# Shaping a minibinder for a Tessaracoccus DUF3052 protein

The target is a DUF3052 domain-containing protein from Tessaracoccus, possibly a single domain of the full chain. The binding site covers a helical face, a neighbouring strand and nearby loops. The binder is a 91-residue miniprotein.

Target sequence: MGLALGQVVQELGWDEDVDDALRDDIMDIIDAEMIEEPLEAVDVVVLWWRDEDGDVADGLVDAMTDLSGKGWIWLLTPKVGRPGFIDPASIAEGVTVAGLSLTSTANCADDWQATRVVRPKGARR

Starting binder: SLLAKRKFGENRTLYIYRSKVNPYIYYVIIVDDDGDVLFMMNASADEYDKRQGLYTFEELKDEDVKEEFKENGLTEEDIEEIVKTLKEAAQ

Predicted complex (target, then binder):
């Protein structure tokens, strides 16, 4: 997932269905708790999102609120066959509606897909 | 809108979609046989003026962009096939 010691990570969309082992792994890597309501810009936003949470684009727009100019979002959505699954094409369309870009995925949890969402090439400066 | 579905190497399927909200934007989605997504990205058609700030199909061949794909397990042959498929689908 490209996380490193000393990064400031915001967590959004937490609910009882999140992967606690992945949360522990993230916090071990950055050596800190993830922040829900940051006072300053964050390096990464971890966003948990399910189909029932609403439009992916709305969640992504909220995630950008405190995101630093060079920061990115790890969008976590349920994998195929799990409750709250979102079709990958719908995820991609939501990213487009939010004005953002897709660059990669990660396999870091059994039940959750991680999708890296960044500001478009020109906006990342 | 699904434009292409192709077997992509061993145990992978490549899907190409065209965005409904911006017809110059295309999605590349690669899944394994279980349906899990291995890779997702978006790109814009080469003729589209880059006001959206996305990589164009030809820019996917740039060396620094290729390095990003290789970090995700895609070979240069994979990247060339993706670009070819995108150009064919965008005709």
């Amino acid at each position: 997932m490209g996380l490193a010691l000393g990064q400031v990570v915001q967590e959004l969309g937490w609910d009882e269905d999140v992967d606690d082992a992945l949360r522990d792994d993230i916090m071990d890597i950055i050596d800190a708790e993830m922040i829900e309501e940051p006072l300053e810009a964050v390096d990464v936003v971890v966003l948990w999102w399910r189909d029932e949470d609403g439009d992916v684009a709305d969640g992504l727009v909220d995630a950008m609120t405190d995101l630093s100019g060079k920061g990115w979002i790890w969008l976590l959505t349920p994998k195929v066959g799990r409750p709250g699954f979102i079709d990958p094409a719908s995820i991609a369309e939501g990213v487009t509606v939010a004005g953002l870009s897709l660059t990669s995925t990660a396999n870091c949890a059994d039940d959750w897909q991680a999708t890296r969402v960044v500001r478009p090439k020109g906006a990342r400066r | 809108s699904l434009l292409a579905k192709r077997k992509f190497g061993e145990n992978r399927t490549l899907y190409i979609y065209r965005s409904k909200v911006n017809p110059y934007i295309y999605y590349v989605i690669i899944v394994d046989d279980d349906g899990d997504v291995l890779f997702m990205m978006n790109a814009s058609a080469d003729e589209y003026d880059k006001r959206q700030g996305l990589y164009t199909f030809e820019e996917l061949k740039d060396e620094d962009v290729k390095e990003e794909f290789k970090e995700n397990g895609l070979t240069e042959e994979d990247i060339e096939e993706i670009v070819k498929t995108l150009k064919e689908a965008a005709q």

All structures and outcomes here are computed, and none has been tested experimentally.

The target's helix runs through Pro88 to Val97, and its strand from Ser101 to Thr105. Below, residues numbered 79 or higher belong to the target, and the rest to the binder. Each candidate is made from, and compared with, the working design, meaning the best so far.

## The binder's strands and the target's helix

The first candidate has histidine in place of Leu38 and lysine in place of Glu59, mutations predicted to spare affinity. Position 38 hydrogen-bonds to target Thr105 through its backbone, which histidine does too. The salt bridge from Glu59 to target Lys121 disappears, while one forms between Glu68 and target Arg116. The working design stays.

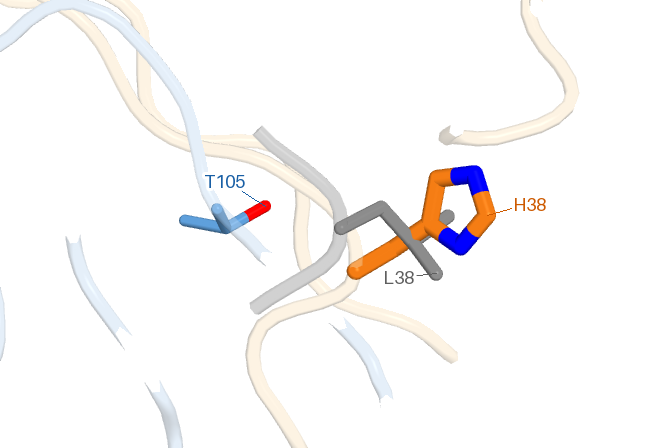
Histidine in place of Leu38 near Thr105, with the old side chain in gray, the new one in orange and the target in blue. These views use one predicted model apiece and draw its polar contacts as dashes; only those that persist from model to model count as bonds in the text.

With lysine in place of Ile29 and isoleucine in place of Leu38, the model estimates greatly diminished binding. No reliable pose emerges. Ile29, on the binder's third strand, normally rests against target Pro88 and Ala89, so a charge on this nonpolar patch is a plausible cause.

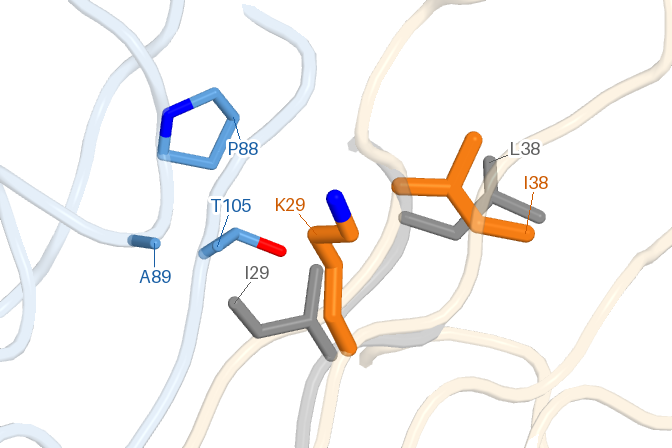
Lysine in place of Ile29 and isoleucine in place of Leu38, with target Pro88, Ala89 and Thr105.

With threonine in place of Ile29 and phenylalanine in place of Leu38, the interaction is predicted to be disfavoured. Phe38 keeps the backbone bond, but the smaller, more polar Thr29 reaches only Pro88, and Met40 loses contact with target Thr105. Thinner nonpolar packing may explain the decline.

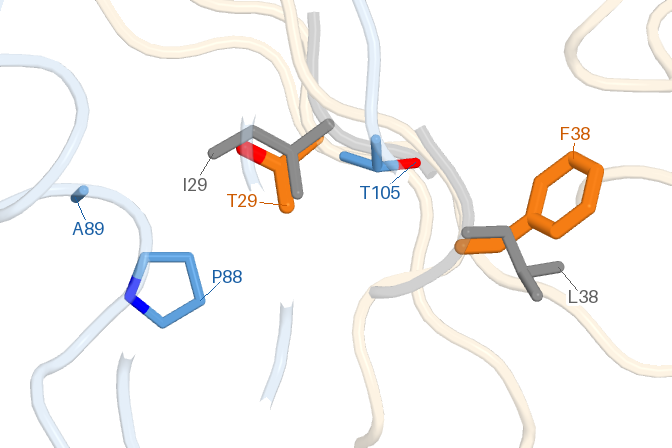
Threonine in place of Ile29 and phenylalanine in place of Leu38, beside target Pro88, Ala89 and Thr105.

Histidine in place of Met40 and glutamine in place of Glu59 make a binder predicted to be far inferior. Met40, on the fourth strand, nestles among target Pro88, Ile91, Ala92 and Thr105, whereas His40 touches only Leu102. The pose moves, and positions 38 and 42 lose their hydrogen bonds. Gln59 drops the salt bridge, but that loss was tolerated earlier, so suspicion falls on the rigid, polar histidine.

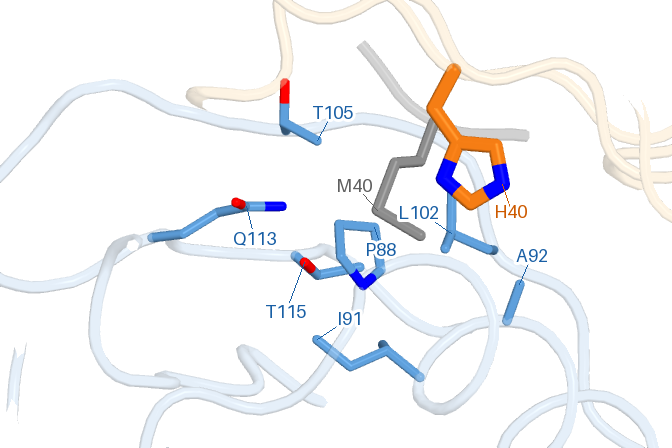
Histidine in place of Met40, among target Pro88, Ile91, Ala92, Leu102 and Thr105.

Methionine in place of Gly35 and leucine in place of Val37 are binding-neutral in the model. In this binder loop, Met35 gains contact with target Val80 and Leu37 keeps valine's partners, Pro88 and Gln113. Met40 loses some packing, perhaps offsetting the gain. Neither mutation is kept.

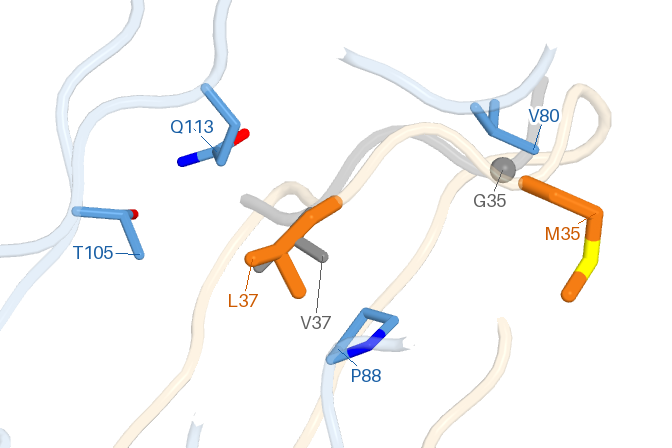
Methionine in place of Gly35 and leucine in place of Val37, near target Val80, Pro88 and Gln113.

## The strand edge and surrounding loops

Aspartate in place of Asn42, with tyrosine in place of Phe69, is a predicted affinity-enhancing change. Asp42 keeps asparagine's hydrogen bond to the backbone of target Leu102, adds a backbone-to-backbone bond there, and hydrogen-bonds to Ser101. Glu68 also pairs with target Arg116. Position 69 has no steady contact before or after, so a better-fastened strand is the likelier explanation. Both mutations enter the working design.

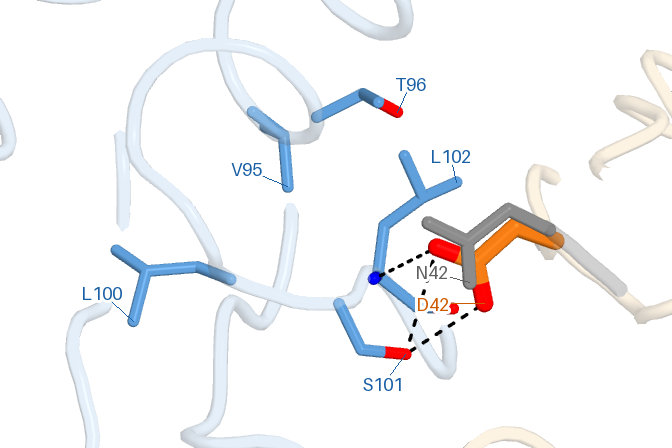
Aspartate in place of Asn42, beside target Ser101 and Leu102.

Asparagine in place of Asp36 and aspartate in place of Leu54 should spare affinity, by prediction. Asn36 gives up a salt bridge to target Arg82, and loop position 54 trades Ser101 for Thr103 and Lys121. Neither original contact seems essential, and the working design stands.

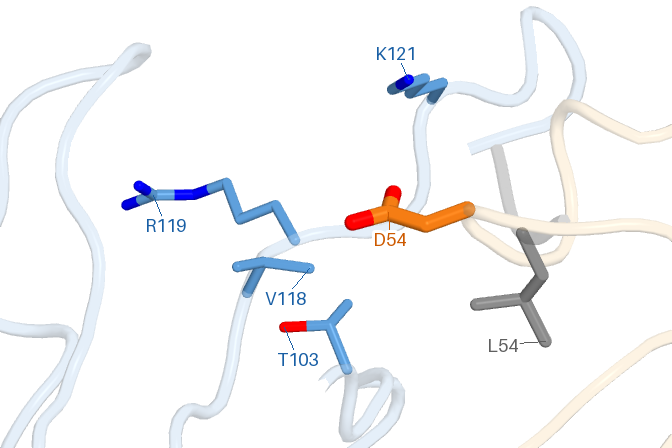
Aspartate in place of Leu54 near target Thr103 and Lys121, with the old binder laid onto the new pose.

For methionine in place of Lys20 and isoleucine in place of Glu59, the model estimates essentially unchanged binding. Loop position 20 holds target Glu93 through its backbone, so the bond survives the swap. The salt bridge at 59 again goes without a net penalty. These mutations are not retained.

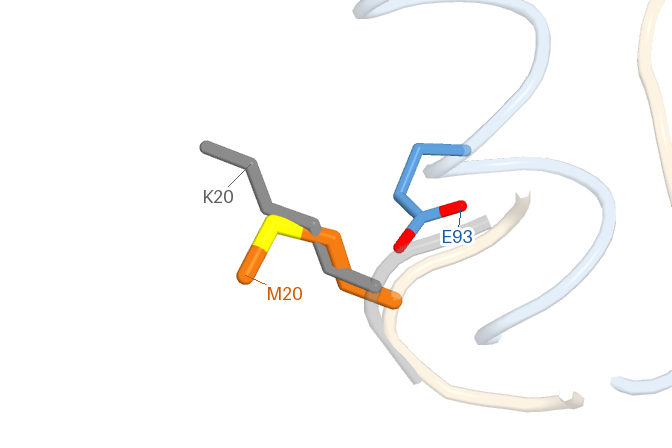
Methionine in place of Lys20, next to target Glu93.

With phenylalanine in place of Tyr27 and tryptophan in place of Asp34, the predicted interaction is unaffected. Phe27 lacks the hydroxyl for hydrogen bonds to target Glu93 and Thr96, yet its ring still lies on Ala92 and Glu93, suggesting that the ring matters more. Trp34, like aspartate, only grazes Val80. Tyr27 and Asp34 stay.

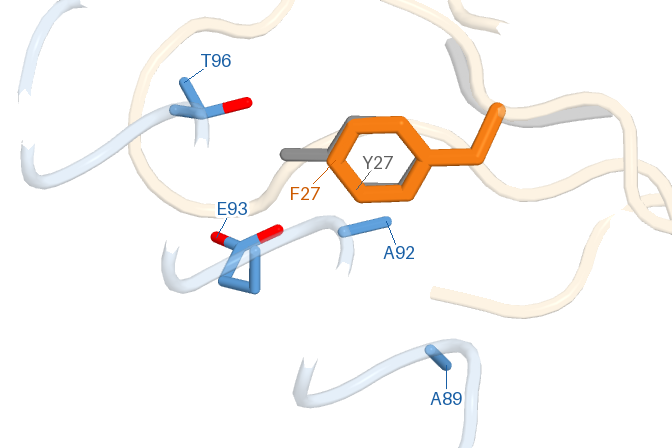
Phenylalanine in place of Tyr27, against target Ala92, Glu93 and Thr96.

Aspartate in place of Ile29 and tryptophan in place of Asp36 leave the binder far inferior in the prediction, with no dependable pose. Losing the Arg82 salt bridge was tolerated before, although tryptophan's bulk could add trouble. More suggestively, charges of both signs at 29 have now accompanied large setbacks.

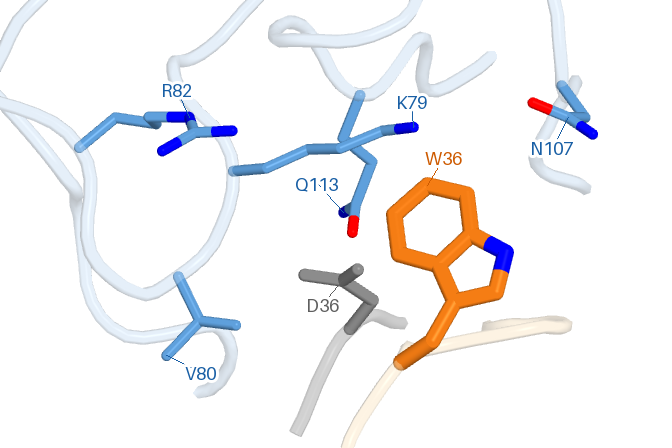
Tryptophan in place of Asp36, near target Lys79, Val80 and Arg82.

Lysine in place of Asp34 and glutamate in place of Asp36 are computed to be binding-neutral. Lys34 still only brushes target Val80, while the longer Glu36 switches its salt bridge from Arg82 to Lys79. That looks like an even trade, and the working design holds.

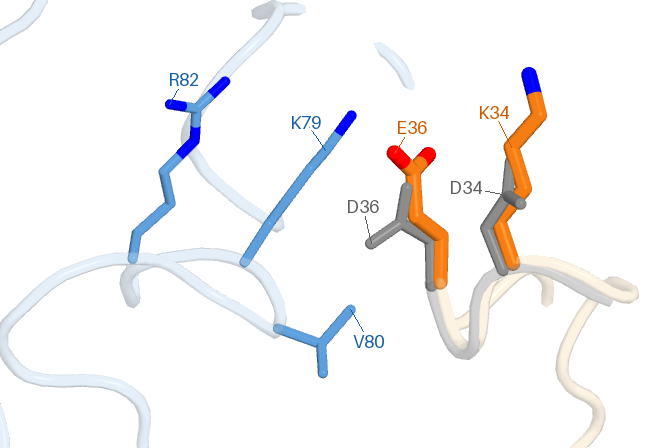
Lysine in place of Asp34 and glutamate in place of Asp36, near target Lys79, Val80 and Arg82.

## Around target Thr103 and Ser104

Glutamate in place of Gln52, with arginine in place of Glu68, is a predicted affinity-neutral change. Position 52 stays at the fringe, near target Pro120. Arg68, on the binder's third helix, loses the Arg116 salt bridge but lies along Thr103 and Ser104 and bonds to the Thr103 backbone, which may compensate. The pair is not adopted.

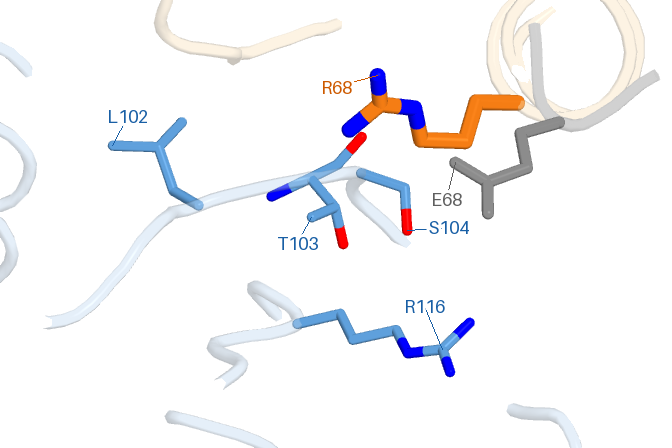
Arginine in place of Glu68, with target Thr103, Ser104 and Arg116.

Arginine in place of Met41 and valine in place of Leu54 are predicted to boost affinity. Arg41 preserves methionine's packing on target Thr103 and adds a hydrogen bond to its backbone, a good use of a long side chain with a polar tip. The shorter Val54 draws back from Ser101, and Tyr27 gains contact with Leu102. Their separate effects are unknown, and both mutations carry forward.

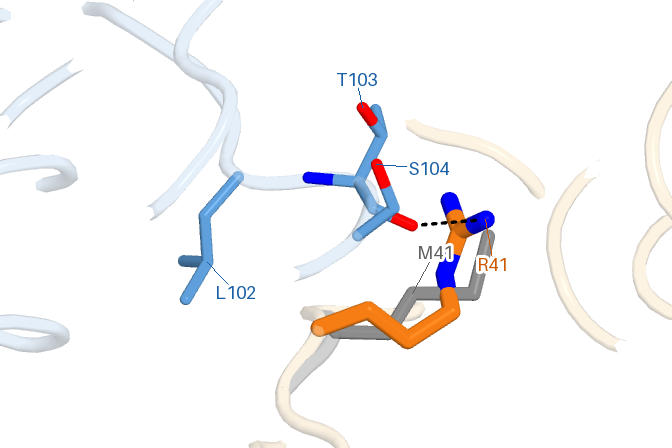
Arginine in place of Met41, alongside target Leu102, Thr103 and Ser104.

The model estimates that proline in place of Gly35 and histidine in place of Glu68 leave binding about the same. Pro35 settles against target Val80, and His68 exchanges the salt bridge for packing on Ser104 and Arg116. Both positions seem permissive, and neither mutation is kept.

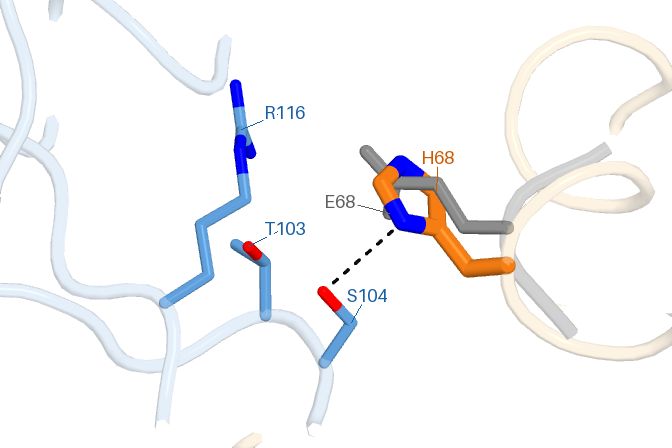
Histidine in place of Glu68, near target Ser104 and Arg116.

With leucine in place of Val31 and isoleucine in place of Val54, the interaction is expected to be unaffected. Leu31 just reaches target Pro88, where valine had no steady contact, and Ile54 leans on Ser101 and Pro120. Extra contact at these margins brings no evident gain, so both valines remain.

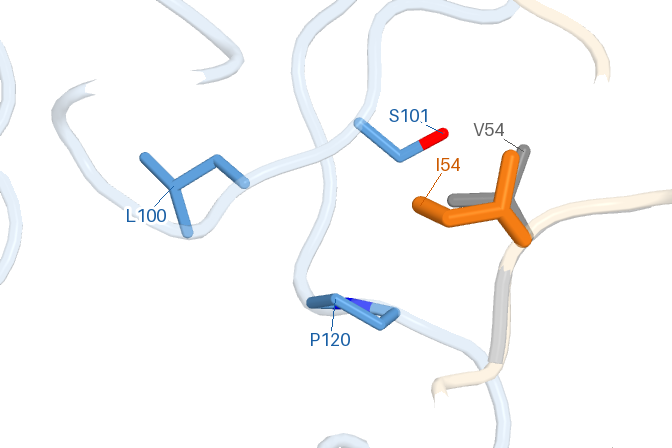
Isoleucine in place of Val54, near target Ser101 and Pro120.

## Target Glu93 and the adjoining strand

Serine in place of Tyr27 and leucine in place of Phe39 make the binder far inferior to the working design, as modelled. Serine cannot cover target Ala92, Glu93 and Leu102 as the ring did, and Leu39 loses phenylalanine's contact with Ser104. The pose shifts, and Ser19, Lys20 and Val21 all release Glu93. The ring may help position that loop, though both mutations could contribute.

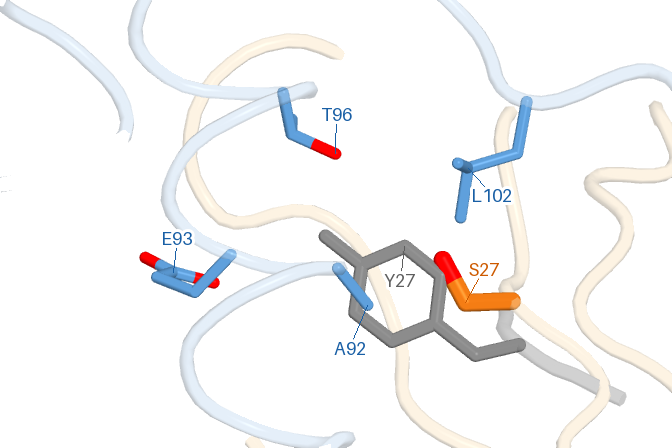
Serine in place of Tyr27, facing target Ala92, Glu93, Thr96 and Leu102.

Leucine in place of Val21 and histidine in place of Asn72 are predicted to hinder binding. Leu21 keeps its backbone bond to target Glu93 and its contacts with Thr96 and Val97, but no longer packs against Glu93. His72 still bonds to Thr105, though not to its backbone as asparagine did. Either larger side chain may fit less well.

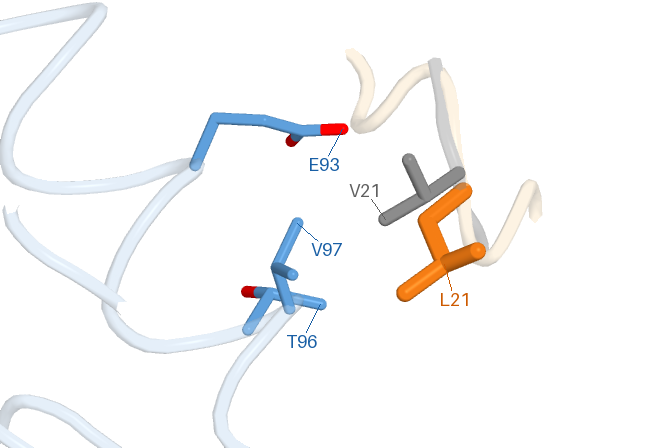
Leucine in place of Val21, beside target Glu93, Thr96 and Val97.

Phenylalanine in place of both Tyr27 and Leu38 is a predicted affinity-enhancing change. Phe27 sheds tyrosine's hydrogen bonds and lies on target Ala92, Glu93 and Thr96, while Phe38 keeps the backbone bond to Thr105. These contacts do not explain the gain, and neither mutation brought improvement in its earlier pairing, so context seems to matter. Both join the working design.

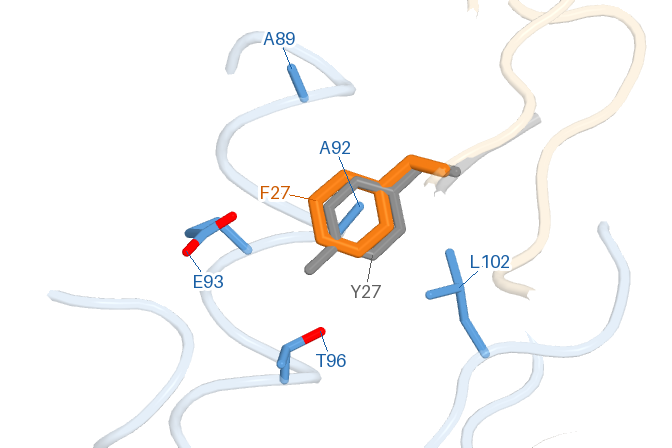
Phenylalanine in place of Tyr27, with target Ala92, Glu93, Thr96 and Leu102.

Leucine in place of Phe39 and alanine in place of Glu59 are predicted to compromise affinity. Leu39 again loses target Ser104, and Ala59 drops a salt bridge, by now with Arg124. Val21 and Phe27 also lose some packing on the target's helix. Since Glu59 was replaceable earlier, the missing ring is the likelier cause.

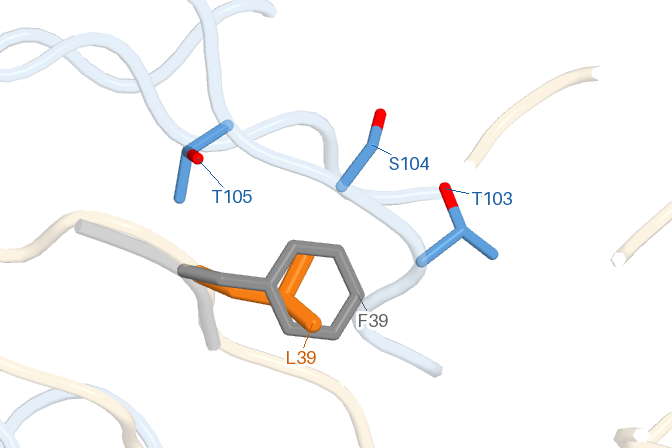
Leucine in place of Phe39, near target Thr103, Ser104 and Thr105.

## What this target wants from a binder

The best design overall carries Phe27, Phe38, Arg41, Asp42, Val54 and Tyr69. It is predicted to bind far better than the starting binder, with a confidently modelled interface.

Final binder: SLLAKRKFGENRTLYIYRSKVNPYIYFVIIVDDDGDVFFMRDASADEYDKRQGVYTFEELKDEDVKEEYKENGLTEEDIEEIVKTLKEAAQ

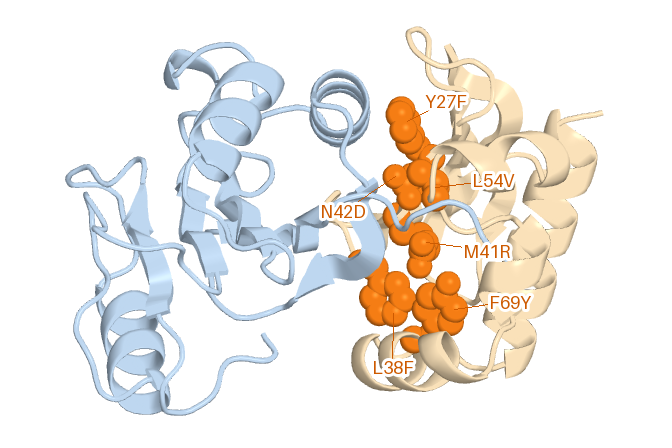
The final complex, with the target in pale blue, the binder in pale orange and the side chains that differ from the start as orange spheres.

The predictions favour nonpolar cover for the target's helix: Ile29 on Pro88 and Ala89, flexible Met40 between helix and strand, and an aromatic ring at 27, whose hydroxyl is dispensable. Beside them, the binder's loop from Ser19 to the compact Val21 holds Glu93.

Along the target's strand, they favour hydrogen bonding from Asp42 to Ser101 and Leu102, and from Asn72 and the backbone of 38 to Thr105, with Arg41 against Thr103 and the Phe39 ring on Ser104. Peripheral salt bridges from binder positions 36, 59 and 68 appear negotiable.

Because mutations came in pairs, individual roles remain inferences. Still, the predictions argue against charged or polar residues at 29, histidine at 40, smaller nonaromatic side chains at 27 or 39, and enlarging 21 and 72 together.